# A nanobody against the helix and strand of a TusA family sulfurtransferase

A proline set within a helix is the most distinctive residue of this site on the target, a sulfurtransferase of the TusA family. Its ring lies among leucine and isoleucine side chains, and beside the helix runs a strand bearing both nonpolar and charged residues.

Target sequence: MGEAGEGHGITHRLDVLGFNCPVPVAKTREALEELANGNVLEVLADDPETLQDMPLLIGRGPHALLEVNKEEGEIRFVIEVKA

Starting nanobody: QVQLVESGGGLVQAGGSLRLSCAASGSIGRIIVMGWYRQAPGKQREVVATSFLGGNTNYADSVKGRFTISRDNDKNTVDLQMNNLKPEDTADYYCRAFEVDYDYDVYNYWGQGTQVTVSS

Folding the sequences together gives this model.
Amino acid sequence: MGEAGEGHGITHRLDVLGFNCPVPVAKTREALEELANGNVLEVLADDPETLQDMPLLIGRGPHALLEVNKEEGEIRFVIEVKA
Amino acid sequence: QVQLVESGGGLVQAGGSLRLSCAASGSIGRIIVMGWYRQAPGKQREVVATSFLGGNTNYADSVKGRFTISRDNDKNTVDLQMNNLKPEDTADYYCRAFEVDYDYDVYNYWGQGTQVTVSS
């Protein structure tokens, strides 16, 4: 894992590059269920449907969506876990 | 390019209420998330409340039951009703939006902030 100072204090990373709907959202949901309050999950995806599906997933739960970025086809979500 | 304009801040006594409003203009895509953040002096900015496209909302534990976020997707506005205010709610409050355009590019916008001061 990278150093905690590279932005929002990332504690965990999930790489779902190359996967299409519904896999990125399903894997993110599973990861969020296993993480503890205060953990910060970075998700890397390249399926553009995640720009709609990920906020929908996060909005159904207690977690905070801290950041959404896209650069060179890579979409980055930063999620703070609130259990 | 989106511009976010906040209003509604001010000075209020503890136990009082304020309603913050944020209007987004200039959007050429879809604003998928709008929300309110706050920053007290000497503290890190924190999420207060978030409204997601599709209608779901969530809140920081410290404000649950006291604050209500509401969003009008047709007007691209988001309001924060703050009831039973406490001195610890004193902060600069910022509106934030995530926009996705037709090319699936993501843009992050912040308002300039509105000050809320809660006196005891």

All structures and binding effects described here were computed, and none is an experimental finding. Numbering is sequential along each chain and follows no antibody scheme. Target residues are always labelled as such, and all others belong to the binder.

In the starting model, CDR2 lay against the target helix around target P55, while CDR3 followed the strand from target L65 to K70.

## 1. G54M/N56Q

In CDR2, G54 had no steady contact, and N56 rested on target G59 and R60. G54M/N56Q weakened predicted binding and was dropped.

M54 reached target L56 and I32 met target P55, but Q56 kept only target G59, and R30 lost its hydrogen bond to target Q52. The added nonpolar contact apparently did not repay the disturbance, though neither edit could be blamed alone.

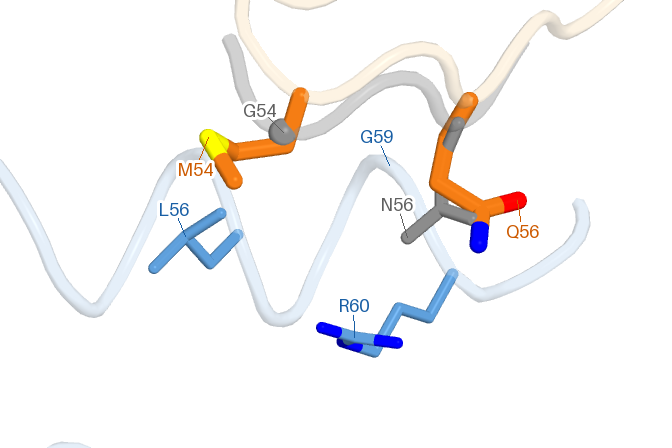
N56Q and G54M, with old side chains in gray, new ones in orange, and target L56, G59 and R60 in blue. Throughout, dashed lines are the polar contacts of just the one model drawn; the text counts only contacts that most of the models share.

## 2. T57R/D103E/D105M

T57 in CDR2 grazed target G59. In CDR3, the backbone of D103 hydrogen-bonded to target K70, which D105 brushed. Following T57R/D103E/D105M, the binder was predicted to bind far less tightly, and the edits were discarded.

The variant could not be placed reliably on the target. Removing an acid near a lysine may have contributed, but no contacts were available to confirm this.

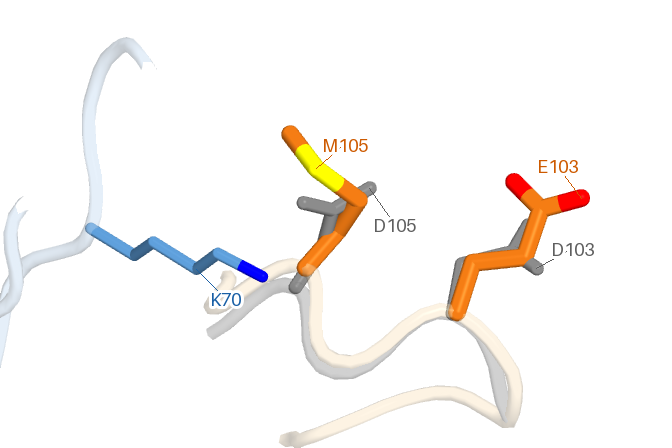
D103E and D105M beside target K70.

## 3. L53Y

L53 in CDR2 made only glancing contact with target L56. Judged against the best design so far, still the starting one, the L53Y variant's modelled hold was neither firmer nor looser, and leucine stayed.

Tyrosine also only skimmed target L56, suggesting a peripheral position. The bond from R30 to target Q52 disappeared at no evident cost.

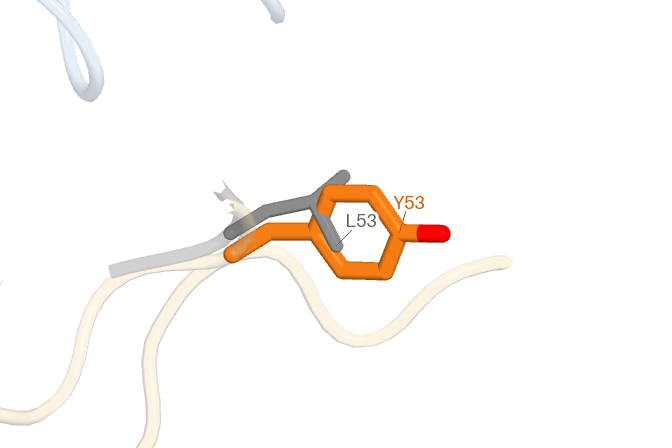
L53Y, with no target residue near enough to be drawn.

## 4. L53M

The same leucine, at the fringe of target L56, was next exchanged for flexible methionine. What L53M did to predicted binding was essentially nothing, and it was not kept.

M53 found no steady partner, and F98 slipped off target L65. Position 53 again appeared to contribute little.

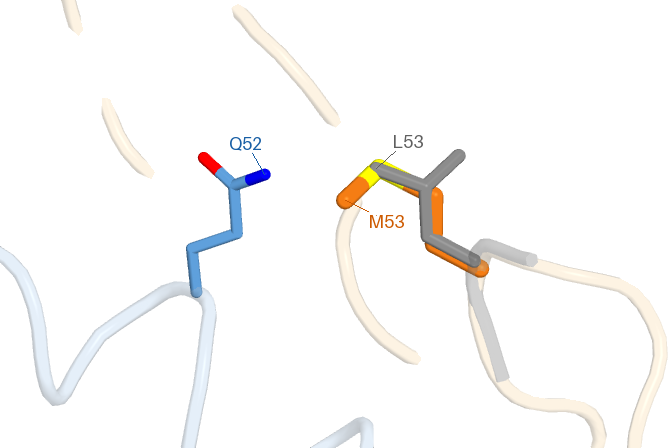
L53M near target Q52.

## 5. N108T

N108 in CDR3 hydrogen-bonded to the backbone of target V68. Computed binding by the N108T variant resembled that of the best design so far, which remained in place.

The shorter threonine scarcely reached target V68. The lost bond was probably worth little on balance, as is common where water can take a partner's place.

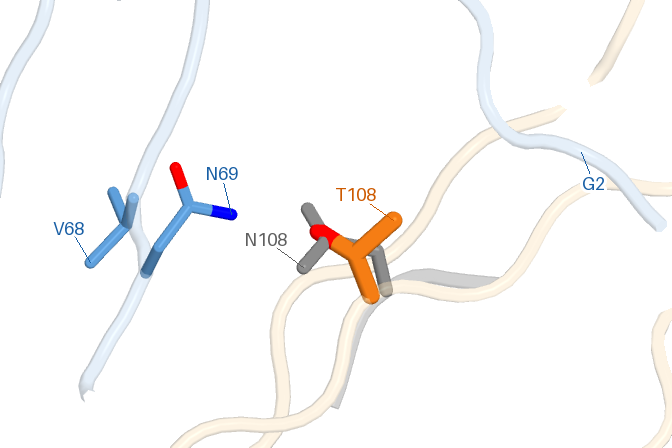
N108T with target G2, V68 and N69.

## 6. N108K

N108K replaced the same asparagine, and its link to target V68, with a long cationic side chain. It left the nanobody an equally good binder in the prediction and was not adopted.

K108 lay along target E67 and formed a salt bridge with it, while L53 met target Q52. The ion pair may have recovered only what was spent on desolvation and the lost hydrogen bond.

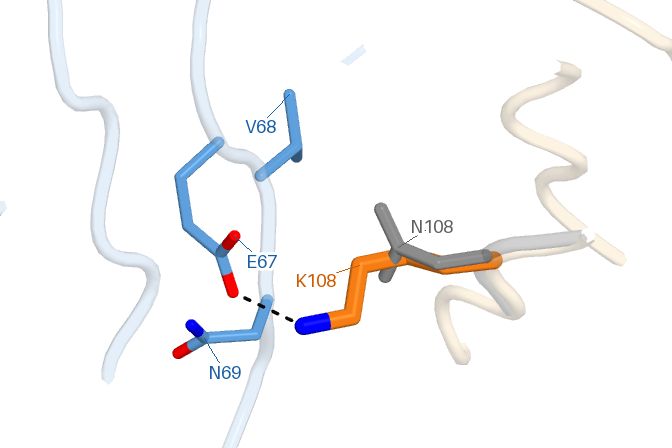
N108K with target E67, V68 and N69.

## 7. N56V/Y104F

N56 leaned on target G59 and R60. Y104 in CDR3 covered target P48 and L51, and its backbone bonded to target K70. N56V/Y104F weakened modelled binding and was set aside.

No dependable pose emerged. Each edit removed a polar group, but their effects could not be separated.

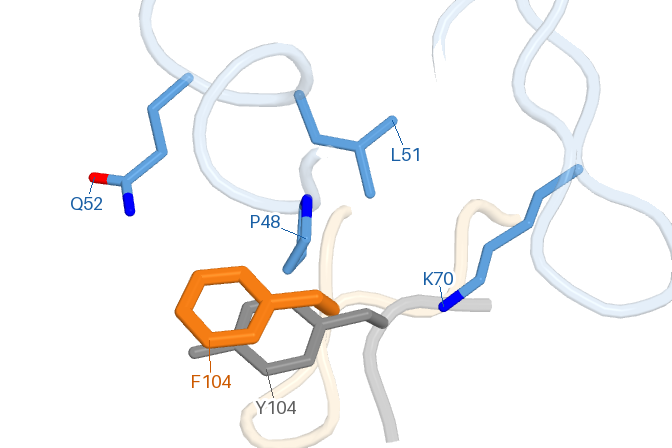
Y104F among target P48, L51, Q52 and K70.

## 8. R30H/T57Q

R30 in CDR1 hydrogen-bonded to target Q52, and T57 lightly touched target G59. Following R30H/T57Q, the binder was expected to bind about as tightly as before, and neither edit was retained.

H30 had no steady contact, and Q57 remained marginal. As in step 3, the bond to target Q52 seemed dispensable.

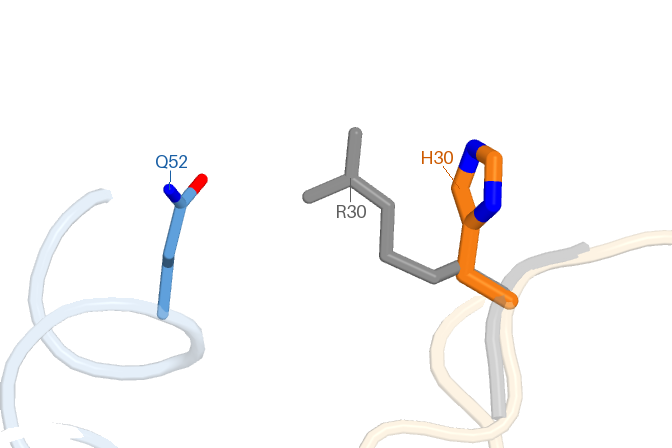
R30H beside target Q52.

## 9. R96W/Y104D

At the base of CDR3, R96 bonded to the backbone of target L66, while Y104 lay over target P48 and L51. Judged against the best design so far, the R96W/Y104D variant's predicted hold was firmer, and both edits were carried forward.

D104 retained target P48 and the backbone bond to target K70, whereas W96 merely brushed target L65. I32 gained target P55, and F98 lost target L65 and E67. An aromatic ring at 104 was evidently unnecessary, but the contacts did not clearly explain the gain or assign it to either edit.

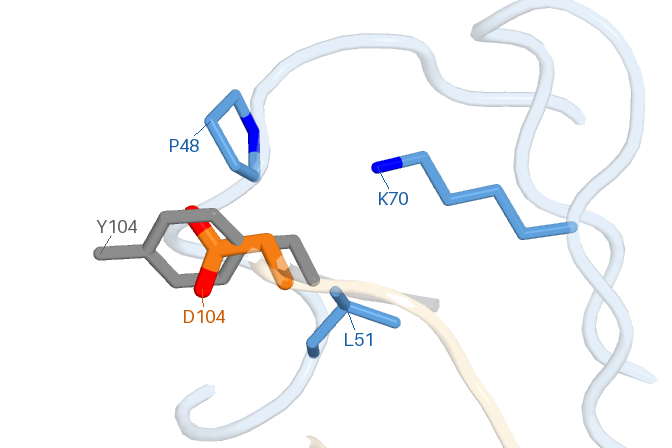
Y104D with target P48, L51 and K70.

## 10. I32T

I32 in CDR1 now sat against the ring of target P55. The effect of I32T on computed binding was to reduce it, so isoleucine stayed.

T32 made no steady contact, and R30 let go of target Q52. Threonine was probably too small and polar to cover this nonpolar surface.

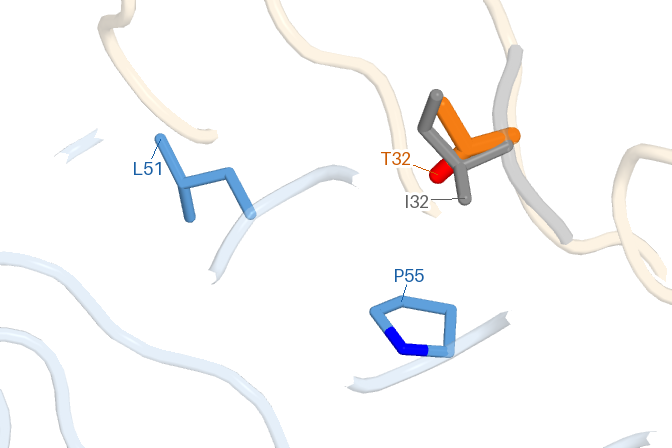
I32T near target L51 and P55.

## 11. F52L

The ring of F52 in CDR2 spanned target P55, I58 and G59. Predicted binding by the F52L variant trailed far behind that of the best design so far, and the edit was rejected.

The model gave no trustworthy placement. With the loops arranged as they were, the broad ring may have been needed to seat CDR2 on the helix.

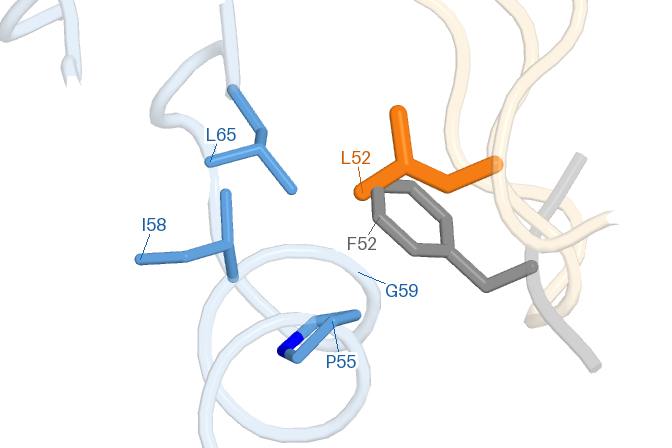
F52L with target P55, I58, G59 and L65.

## 12. V33T/F98A/N108S

V33 in CDR1 skimmed target P55 and L65. In CDR3, F98 pressed on target V68, and N108 bonded to that residue's backbone. V33T/F98A/N108S left the nanobody a much weaker binder in the model and was abandoned.

The pose was uncertain. Since position 108 had tolerated other edits, lost nonpolar surface at 98 or 33 was the likelier cause, though none was isolated.

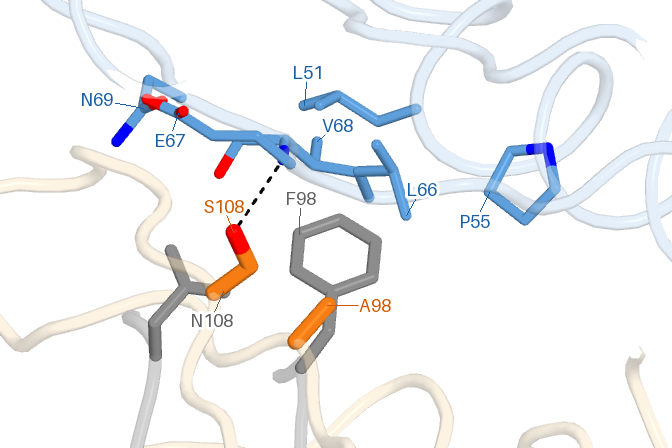
N108S and F98A with target L51, P55 and L66 through N69.

## 13. F98I

F98, resting on target V68, was then changed alone to a branched aliphatic residue. F98I improved predicted binding and was kept.

I98 preserved that contact. F52 gained target L65, L53 met target Q52, and D105 formed a salt bridge with target K70, while R30 lost its hydrogen bond. A more compact hydrophobic group plausibly let the neighbouring residues settle closer.

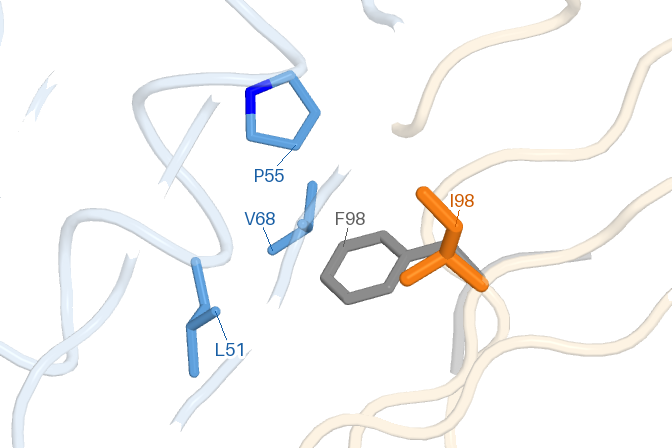
F98I with target L51, P55 and V68.

## 14. I31L/F52L/W96R

I31 in CDR1 had no steady contact, F52 covered target P55, I58, G59 and L65, and W96 grazed target L65. Following I31L/F52L/W96R, the binder was predicted to bind more tightly, and all three edits were carried forward.

The pose shifted. Restored R96 bonded to the backbone of target L66 and paired with target E67, L52 nestled against target I58 and L65, and L31 stayed out of contact. I32 reached target V68, V33 met target L65, and N56 took over from N58 in bonding to the backbone of target G61. Contacts from L53 to target Q52 and from D104 to target P48 were lost.

F52L had been very costly alone in step 11. Its value therefore seemed to depend on its surroundings, which now included L31, R96 and I98.

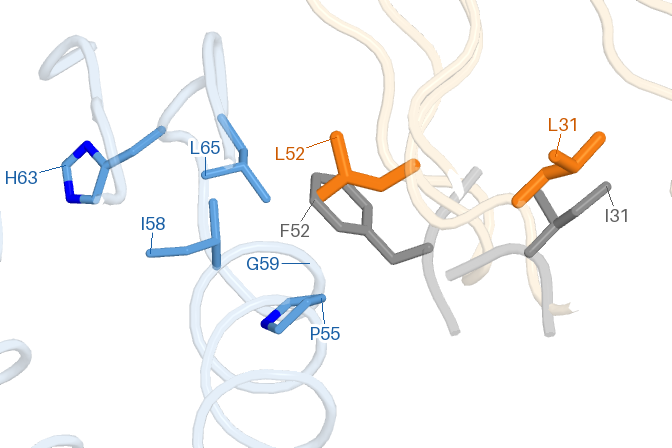
F52L and I31L with target P55, I58, G59, H63 and L65.

## 15. G54D

G54 in CDR2 still lacked a steady partner. Compared with the best design so far, the G54D variant's modelled hold was firmer, and the edit was retained.

D54 made no steady contact either, but N56 gained a hydrogen bond to the backbone of target I58. The benefit was presumably indirect, perhaps because replacing flexible glycine with aspartate favored a useful loop shape.

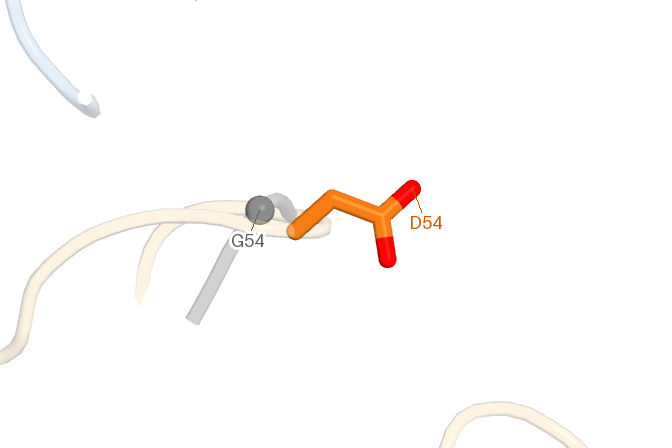
G54D, with no target residue close enough to appear.

## 16. I98N

I98 lay against target E67 and V68, and I98N substituted a polar side chain of similar size. What this did to predicted binding was to reduce it sharply, so isoleucine remained.

N98 bonded to the backbone of target V68 and N108 to target N69, while N56 lost its bond to the backbone of target H63. The new hydrogen bonds apparently could not replace nonpolar packing on the strand.

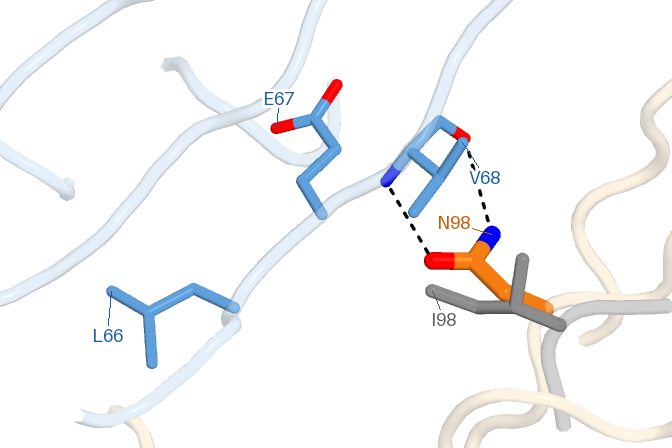
I98N beside target L66, E67 and V68.

## 17. I98L/V106I/N108D

In CDR3, I98 touched target E67 and V68, V106 fitted among target L51, V68, N69 and K70, and N108 bonded to the backbone of target V68. Computed binding by the I98L/V106I/N108D variant fell far short of the best design so far, which was kept.

No reliable pose was found. Altered branching or extra bulk may have spoiled a close fit, or target E67 may have repelled D108.

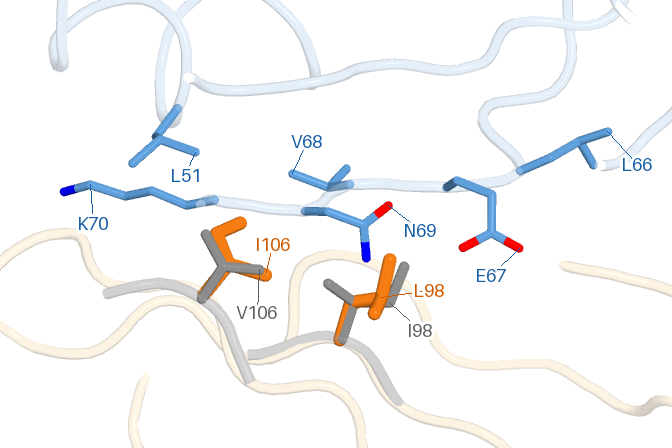
V106I and I98L, with the variant laid onto the earlier pose beside target L51 and L66 through K70.

## 18. L52F/N58K/Y102D

L52 contacted target I58 and L65. N58, also in CDR2, bonded to the backbone of target P62 and H63 and touched target A64 and K82, while Y102 in CDR3 had no steady contact. L52F/N58K/Y102D left a far weaker predicted binder and was discarded.

The pose moved. F52 lay on target P55, G59 and L65, K58 bonded to the backbone of target I58, G61 and H63, and D102 remained free. Salt bridges joined D54 to target R60 and D105 to target K70. However, R30, I32 and V33 lost target L51, V68 and L65, respectively, and this release of CDR1 may have outweighed the gains.

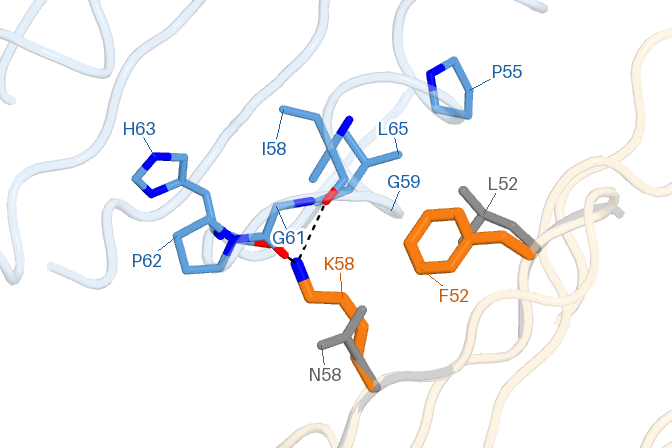
N58K and L52F, with the old binder laid onto the new pose beside target P55, I58, G59, G61, P62, H63 and L65.

## 19. L52F/D104G

L52 again started against target I58 and L65, while D104 touched target L51 and bonded through its backbone to target K70. L52F/D104G greatly weakened predicted binding and was not kept.

The pose shifted, with F52 adding target P55 and G59, and G104 keeping only the backbone bond. D54 met target L56 and N108 bonded to target N69, but the same CDR1 contacts vanished as in step 18. The repetition suggested that phenylalanine no longer suited this arrangement, although L52F was never tested alone.

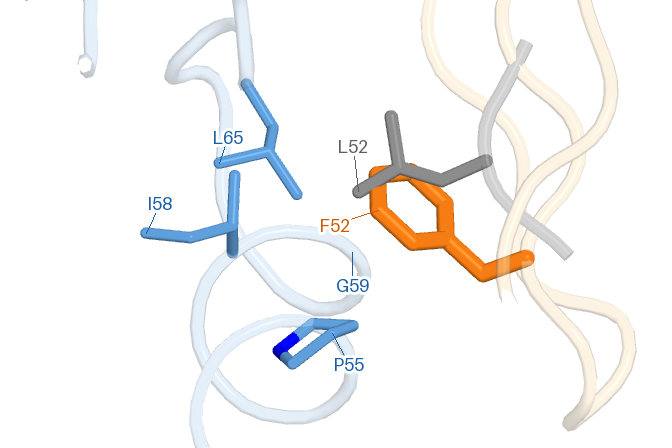
L52F with target P55, I58, G59 and L65.

## What the target wants

The best design overall came from step 15. It carried I31L/F52L/G54D/F98I/Y104D, with position 96 returned to arginine. It was predicted to bind far better than the starting nanobody, and its interface was modelled with confidence.

Final sequence: QVQLVESGGGLVQAGGSLRLSCAASGSIGRLIVMGWYRQAPGKQREVVATSLLDGNTNYADSVKGRFTISRDNDKNTVDLQMNNLKPEDTADYYCRAIEVDYDDDVYNYWGQGTQVTVSS

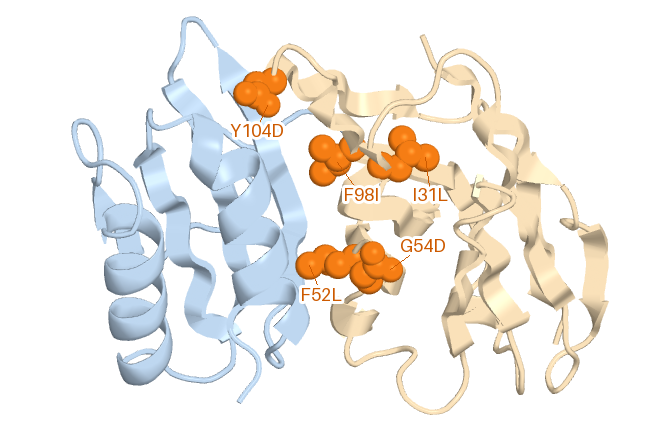
The final complex, with the target in pale blue, the binder in pale orange, and side chains that differ from the start as orange spheres.

The predictions favored compact aliphatic side chains over target L51, I58, L65 and V68, supplied by binder I32, V33, L52, I98, V100 and V106. The clearest case was position 98, where isoleucine outperformed both phenylalanine and asparagine. Position 52 depended on context, with phenylalanine preferred in the earlier pose and leucine apparently in the later one.

Around this core, the favored design used polar groups to engage the target backbone. N56 and N58 held the end of the helix and the following loop, R96 held target L66 while pairing with target E67, and the backbone of residue 104 bonded to target K70. Aspartate at 54 helped without a steady contact of its own, while positions 53 and 108 tolerated the single edits tried.

The predictions argued against small polar residues at 32 or 98, and against combinations that pulled CDR1 away from the target. Extra salt bridges and hydrogen bonds did not rescue designs that gave up this nonpolar fit.